# Fitting an antibody to a bacterial universal stress protein

The site on this bacterial universal stress protein mixes aromatic and aliphatic side chains with charged and hydroxyl groups. An antibody has to cover the greasy patches without stranding polar atoms away from water or a partner.

Target sequence: MFQRILVALDNSETSQHIFEEALSIAKLSHARLMLLHVLSDLEIGYSNVKNLDEHLDRWEEYSKKGLELLQTRQNIATYTGINTGFTQIPGSAPSTICKFAKSWKADLIIVGHQKMSPLKELARGSVSNYVMHYAPCSVLTIQTT

Starting antibody Fv: VH: QVQLQESGPGLVKPSETLSLTCTVSGFSNSIYNLHWVRQAPGKGLEWLGVIFHNQVAFYNTPFTSRLTISVDTSKNQFSLKLSSVTAADTAVYYCARGTMKQNIHWGQGTLVTVSS VL: EIVLTQSPDFQSVTPKEKVTITCRASQSVITFLHWYQQKPDQSPKLLIKHVRRLESGIPSRFSGSGSGTDFTLTINSLEAEDAATYYCQQNLEFPSTFGQGTKLEIK

Here is the predicted structure of the unmutated complex.
């Protein structure tokens, strides 16, 4: 039975679905839930650096919104009786998820899986694919259309 | 105004465990993380690790087997333990408080000498 | 891990001269490159964050420039008190890393 569930989330609408599924699983298992947002440059739309101040403002705004979402989700989970924490960490999403899971001693990682063409997957890499290969524990992927 | 102060023994014998505490005062309500950095005499700065408010820590690769960073949030105290020390671990040890992407407050540092 | 290489390692300088120190990253750090000053027996002091944003209380003779992998710290009119060791740091990814340092001494 899972006791420590790590769920990787971002600011997207699909992460709301992933959160709801993770919460349901945590209820069934009576598990602790950890909400992880890896803040990466890819999420904020890496752009040229013509306007450094504007780039940093977008980064800060995206980070702030991510923290607000994490707090809201923690409040929901706690209200339903689930011991829940959250963390926002800068870095590369696939490797940071695995490192965090090891440090926090997760026994389940929940990530989204976006269906991609084989060519696009080869060029960009897949978060769920990397996590499945290198995770220190069990992995559950939630298909996102 | 945030202030950080490192404390601990200045002398540690080889093969023993080096233990340090960083006390943070002037605390704001913002979410932060705490870093440990060291500097051997005459050498550059070496990042050791970071701990987040929720007890999750990341360590620099050479130290993953020897280094433990912890926090007691009720006391605003952060701890470093480095096991199996040798003379190569002689250094000034700093704690530094940061936000997401930057370290913005440094302690004064404390010299730890590893000697028989 | 991201390696930062500074140049020069050491420079002997005269007051009022313009001084430049470079930092090259092994891969892009975007804008997550910061500069520190360290005087003997003192902790590092943040000078510039995010390439060019001067920290509060730092004299305007200090400036930073660059992007991606190549960065420069400039002291436009050196003061005697600027004799110190200077470090660049990246904190885009863990482990955070520092350049090896550049020591400035007064002639």

Numbering runs sequentially along each chain, without an antibody scheme. All structures and binding outcomes here are computer predictions, not measurements. Each step edits the best design so far, called the reference.

## Step 1

Heavy-chain F52 in CDR-H2 rests on target T87 and I89, while heavy-chain K101 in CDR-H3 grazes target W59. If F52→Y + K101→R is the only difference from the reference, does predicted binding remain the same?

Yes, roughly, and neither edit is kept. The tyrosine covers the same residues, and the arginine hydrogen-bonds to target S63 and meets target K64. These new contacts bring no evident net benefit.

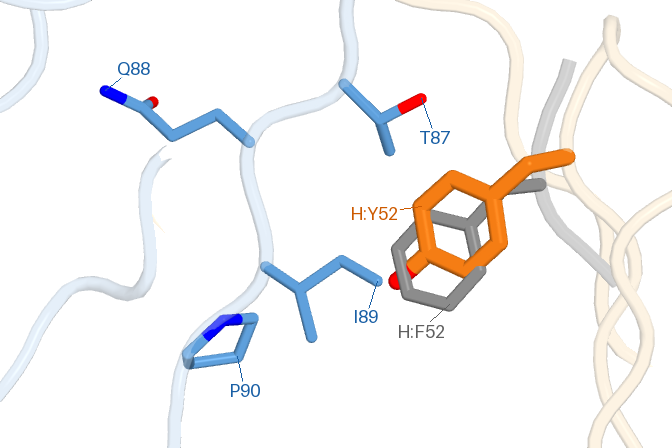
Heavy-chain F52→Y beside target T87, Q88, I89 and P90, with the old side chain gray, the new one orange and the target's residues blue. In every panel, a dashed line is a polar contact in that particular model; the description keeps to bonds found in a majority of the models.

## Step 2

Heavy-chain V56 in CDR-H2 sits against target F100 and W104. Should V56→W be considered a gain-of-binding edit?

No, modelled binding falls sharply, so valine stays. The variant has no reliable placement on the target, perhaps because an indole is too bulky beside those rings.

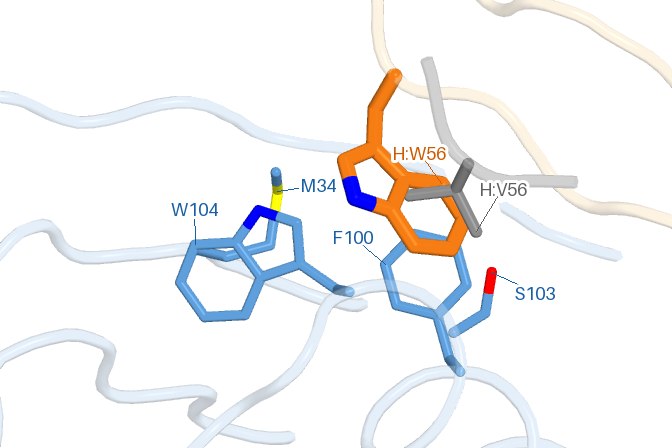
Heavy-chain V56→W with target M34, F100, S103 and W104.

## Step 3

Heavy-chain F52 touches target T87 and I89, while light-chain R52 in CDR-L2 meets target L52 and salt-bridges to target D53. With heavy-chain F52→Y + light-chain R52→Y, does binding get stronger?

No, it is predicted to weaken greatly, and the reference stands. The bound arrangement is uncertain. Since the heavy-chain tyrosine appears tolerated in step 1, losing the arginine and its salt bridge is the likelier cause.

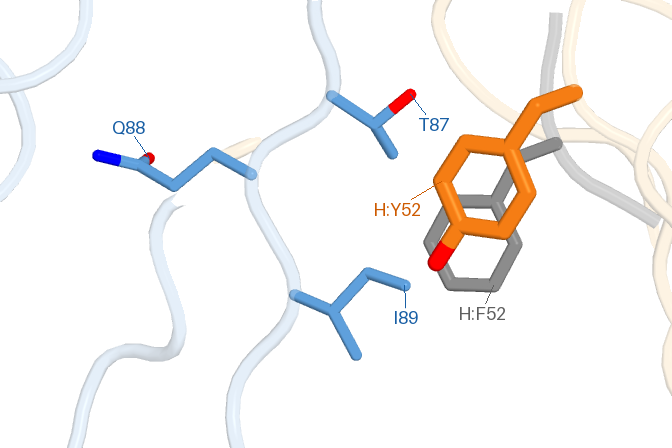
Heavy-chain F52→Y near target T87, Q88 and I89.

## Step 4

The backbone of heavy-chain A57 in CDR-H2 hydrogen-bonds to target S103. Light-chain R53 in CDR-L2 pairs with target D53 and leans on target L56. Is heavy-chain A57→S + light-chain R53→Y a good or bad idea for binding?

A bad idea: computed binding drops steeply, and both edits are discarded. No trustworthy pose emerges. Removing a positive charge beside an aspartate is a plausible cause, though the serine may contribute.

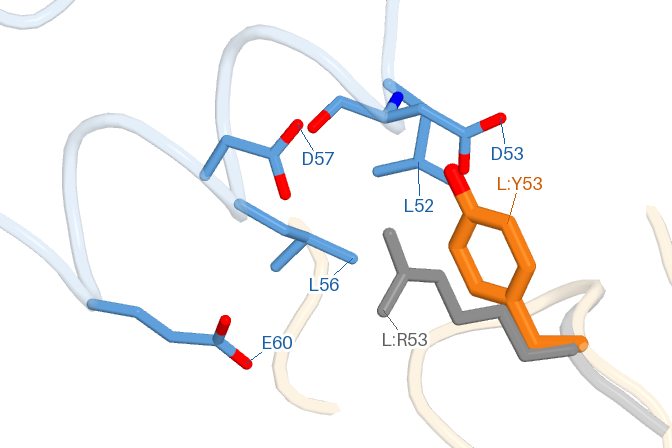
Light-chain R53→Y, superimposed on the reference pose, with target L52, D53, L56, D57 and E60.

## Step 5

Light-chain F32 in CDR-L1 lies against target W59. Is F32→I a gain-of-affinity edit?

No, expected affinity is far lower, so phenylalanine remains. The new contacts cannot be read reliably. Both side chains are hydrophobic, which suggests that the ring's flat shape or reach matters.

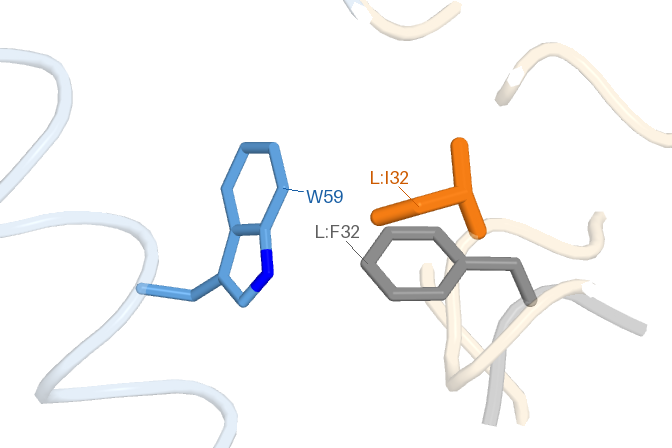
Light-chain F32→I next to target W59.

## Step 6

Heavy-chain V56 contacts target F100 and W104, and light-chain T31 in CDR-L1 contacts target L52. If heavy-chain V56→K + light-chain T31→I is the only difference, is binding unchanged?

No, predicted binding decreases heavily, and the pair is dropped. The antibody finds no convincing position. Burying lysine's charge against aromatic rings could be costly, but this step cannot separate the edits.

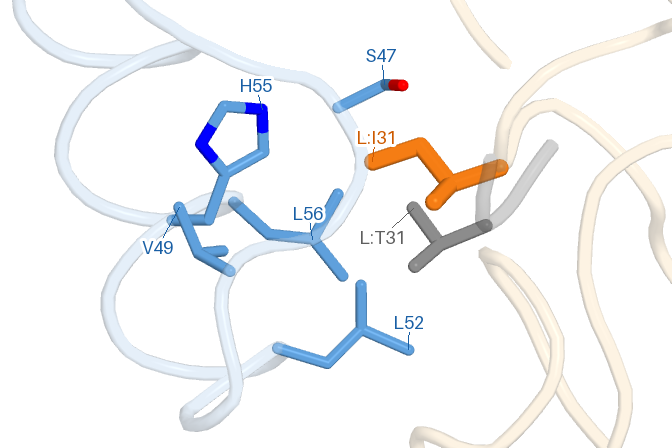
Light-chain T31→I among target S47, V49, L52, H55 and L56.

## Step 7

Heavy-chain F58 in CDR-H2 covers target I89, K99 and F100, while heavy-chain K101 only brushes target W59. Does F58→Q + K101→V count as a gain-of-binding variant?

No, it loses much of its modelled binding and is set aside. Its geometry is unresolved. The phenylalanine has more contact to lose, so suspicion falls mainly on its polar replacement.

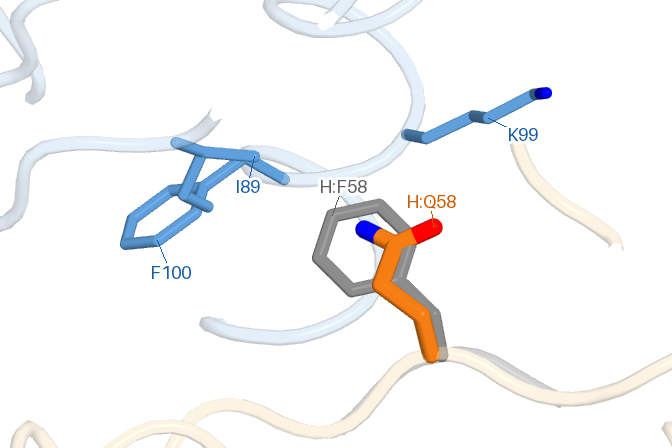
Heavy-chain F58→Q, overlaid on the reference pose, with target I89, K99 and F100.

## Step 8

Heavy-chain F58 still covers target I89, K99 and F100, and light-chain T31 still meets target L52. If the antibody carries heavy-chain F58→L + light-chain T31→I, does binding strengthen?

Yes, predicted binding is far stronger, and this becomes the reference. The leucine only skims target K99, F100 and S103, while the isoleucine settles against target L56 and W59. Heavy-chain F52, H53 and V56 gain contacts with target F100, F86 and S103, respectively.

Isoleucine may suit the hydrophobic helix face, and the smaller leucine may let CDR-H2 sit closer, but neither can be credited alone. Isoleucine's presence here also points to lysine as the trouble in step 6.

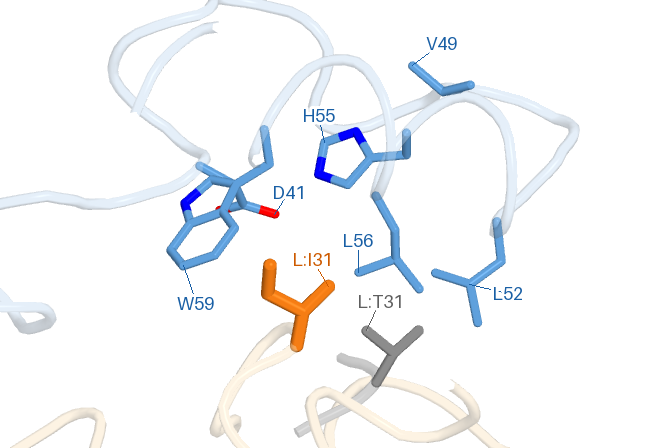
Light-chain T31→I with target D41, V49, L52, H55, L56 and W59.

## Step 9

Heavy-chain A57 holds target S103 through a backbone hydrogen bond. Is A57→Q a good move for binding, or a bad one?

A bad one: computed binding drops, and the edit is not kept. The bond survives, but heavy-chain V56 loses contact with target S103, and light-chain I31 with target W59. The longer side chain may shift how the antibody sits.

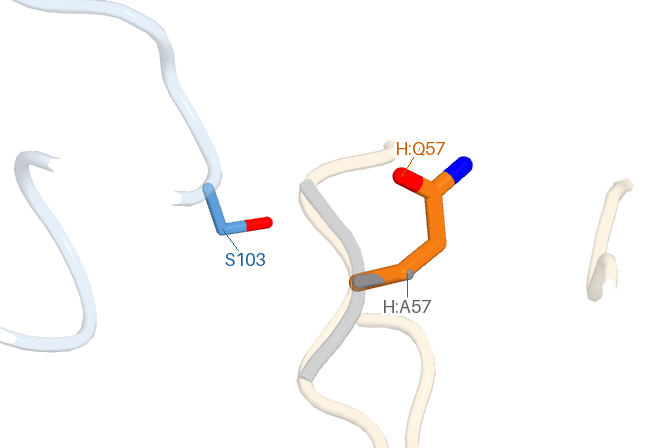
Heavy-chain A57→Q beside target S103.

## Step 10

Heavy-chain N54 in CDR-H2 touches target M34 and hydrogen-bonds to target T87 and the backbone of target F86. Light-chain N91 in CDR-L3 scarcely reaches target P90 and G91. Does heavy-chain N54→K + light-chain N91→G raise affinity?

No, expected affinity is greatly reduced, and the reference holds. No dependable complex is predicted. Lysine may be too long for the asparagine's hydrogen-bonding site, and glycine may loosen CDR-L3.

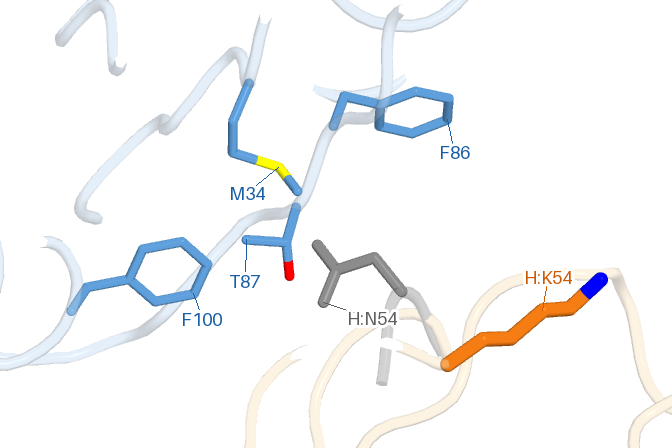
Heavy-chain N54→K with target M34, F86, T87 and F100.

## Step 11

Light-chain R52 lies along target L52, D53 and L56, forming a salt bridge with the aspartate. Light-chain N91 grazes target P90 and G91. With R52→S + N91→S as the only difference, does binding stay level?

No, modelled binding decreases sharply, and neither edit survives. The serines merely brush target L52 and P90, respectively. Light-chain I31 trades target W59 for target L52, light-chain F32 leaves target P90, and light-chain R53 loses its hydrogen bond to the backbone of target D53. As in step 3, the missing salt bridge is a likely cause, though losing the asparagine may also matter.

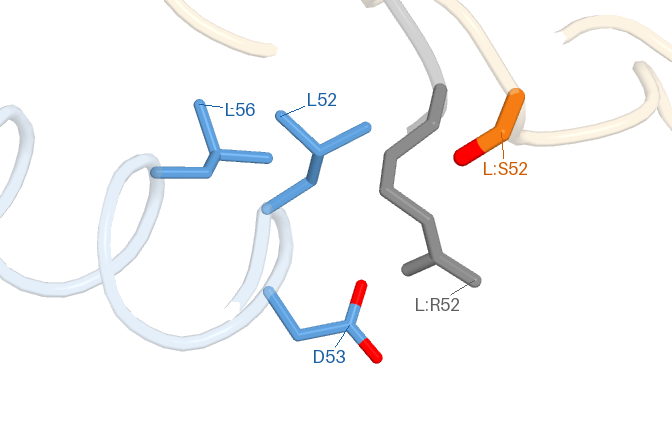
Light-chain R52→S near target L52, D53 and L56.

## Step 12

Light-chain I30 in CDR-L1 presses on target D41 and L42. Should I30→T be considered a gain-of-binding edit?

Yes, it gains predicted binding and becomes the reference. The threonine keeps only the contact with target D41, and heavy-chain L58 now rests on target K99. A smaller, polar side chain probably makes a better neighbour for aspartate, although no new hydrogen bond appears.

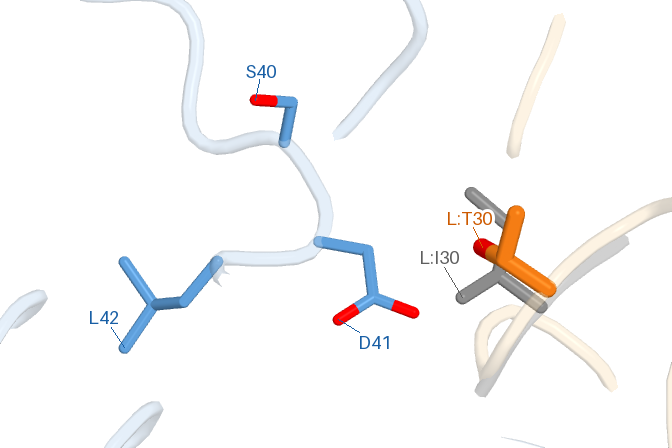
Light-chain I30→T beside target S40, D41 and L42.

## Step 13

Heavy-chain N54 touches target M34 and hydrogen-bonds to target F86 and T87, while the backbone of heavy-chain A57 bonds to target S103. Does carrying N54→S + A57→P make binding stronger?

Yes, computed binding strengthens, and both edits enter the reference. The serine retains target M34 and T87 but gives up the bond to target F86. The proline preserves the backbone bond to target S103. The contacts do not explain the gain. Proline may stiffen the loop favorably, but neither edit is tested alone.

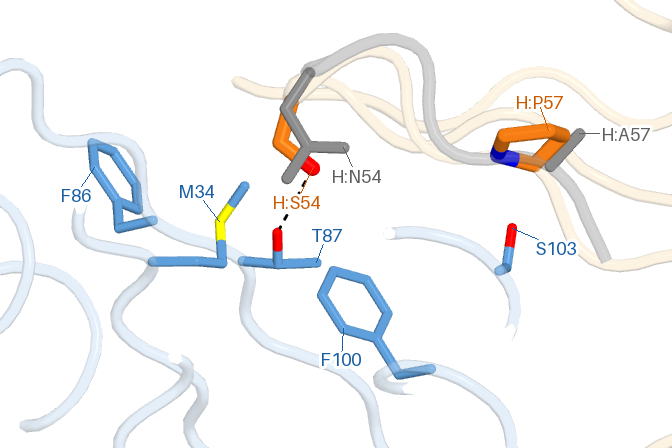
Heavy-chain N54→S + A57→P with target M34, F86, T87, F100 and S103.

## Step 14

Heavy-chain L58 rests against target K99. Is L58→S a good or bad idea for binding?

A bad idea: predicted binding falls, so leucine stays. The serine only grazes target S103, and heavy-chain P57 loses its backbone bond to that residue. Light-chain E93 gains a salt bridge to target K99, apparently too little to compensate. Leucine's nonpolar bulk may help seat the loop.

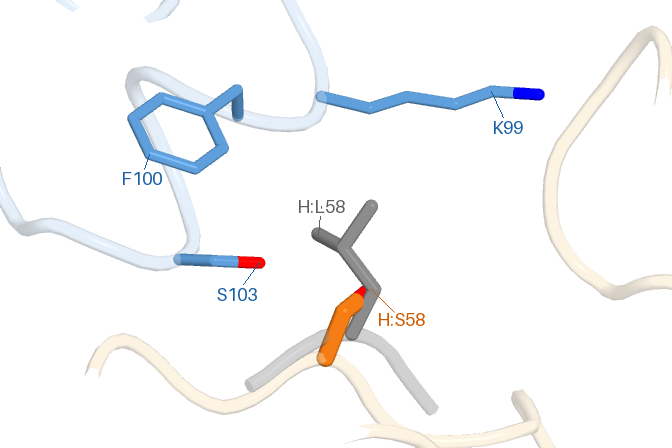
Heavy-chain L58→S near target K99, F100 and S103.

## What this target wants

The best design comes from step 13 and carries heavy-chain N54→S + A57→P + F58→L and light-chain I30→T + T31→I. It is predicted to bind far better than the start, with a confidently modelled interface.

Final sequence: VH: QVQLQESGPGLVKPSETLSLTCTVSGFSNSIYNLHWVRQAPGKGLEWLGVIFHSQVPLYNTPFTSRLTISVDTSKNQFSLKLSSVTAADTAVYYCARGTMKQNIHWGQGTLVTVSS VL: EIVLTQSPDFQSVTPKEKVTITCRASQSVTIFLHWYQQKPDQSPKLLIKHVRRLESGIPSRFSGSGSGTDFTLTINSLEAEDAATYYCQQNLEFPSTFGQGTKLEIK

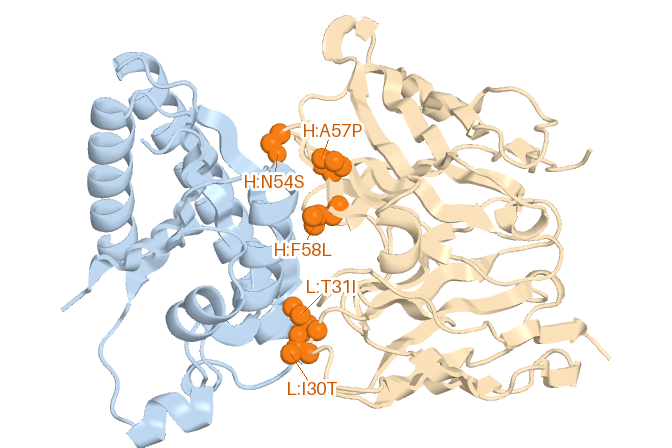
The whole final complex, with the target pale blue, the antibody pale orange and side chains that differ from the start as orange spheres.

In CDR-H2, the predictions favor aromatic rings at heavy-chain 52 and 53, which together cover target F86, T87, I89 and F100, followed by compact residues. That means a small hydrogen-bonding side chain at heavy-chain 54 for target T87, and valine at heavy-chain 56 against target F100 and W104. Proline or alanine suits heavy-chain 57, whose backbone bonds to target S103, and a nonpolar residue such as leucine suits heavy-chain 58.

Across the interface, they favor threonine at light-chain 30 beside target D41, isoleucine at light-chain 31 on target L56 and W59, and an aromatic ring at light-chain 32 against that tryptophan. Light-chain R52 and R53 supply positive charge for the acidic patch of target D53 and D57. Heavy-chain M100 and light-chain H50, L92 and F94 add contacts that no edit tests.

The predictions disfavor tryptophan at heavy-chain 56, glutamine at heavy-chain 57, serine at heavy-chain 58 and isoleucine at light-chain 32. With less certainty, because the edits come in pairs, they also argue against lysine at heavy-chain 54 or 56, glutamine at heavy-chain 58, and removing either CDR-L2 arginine.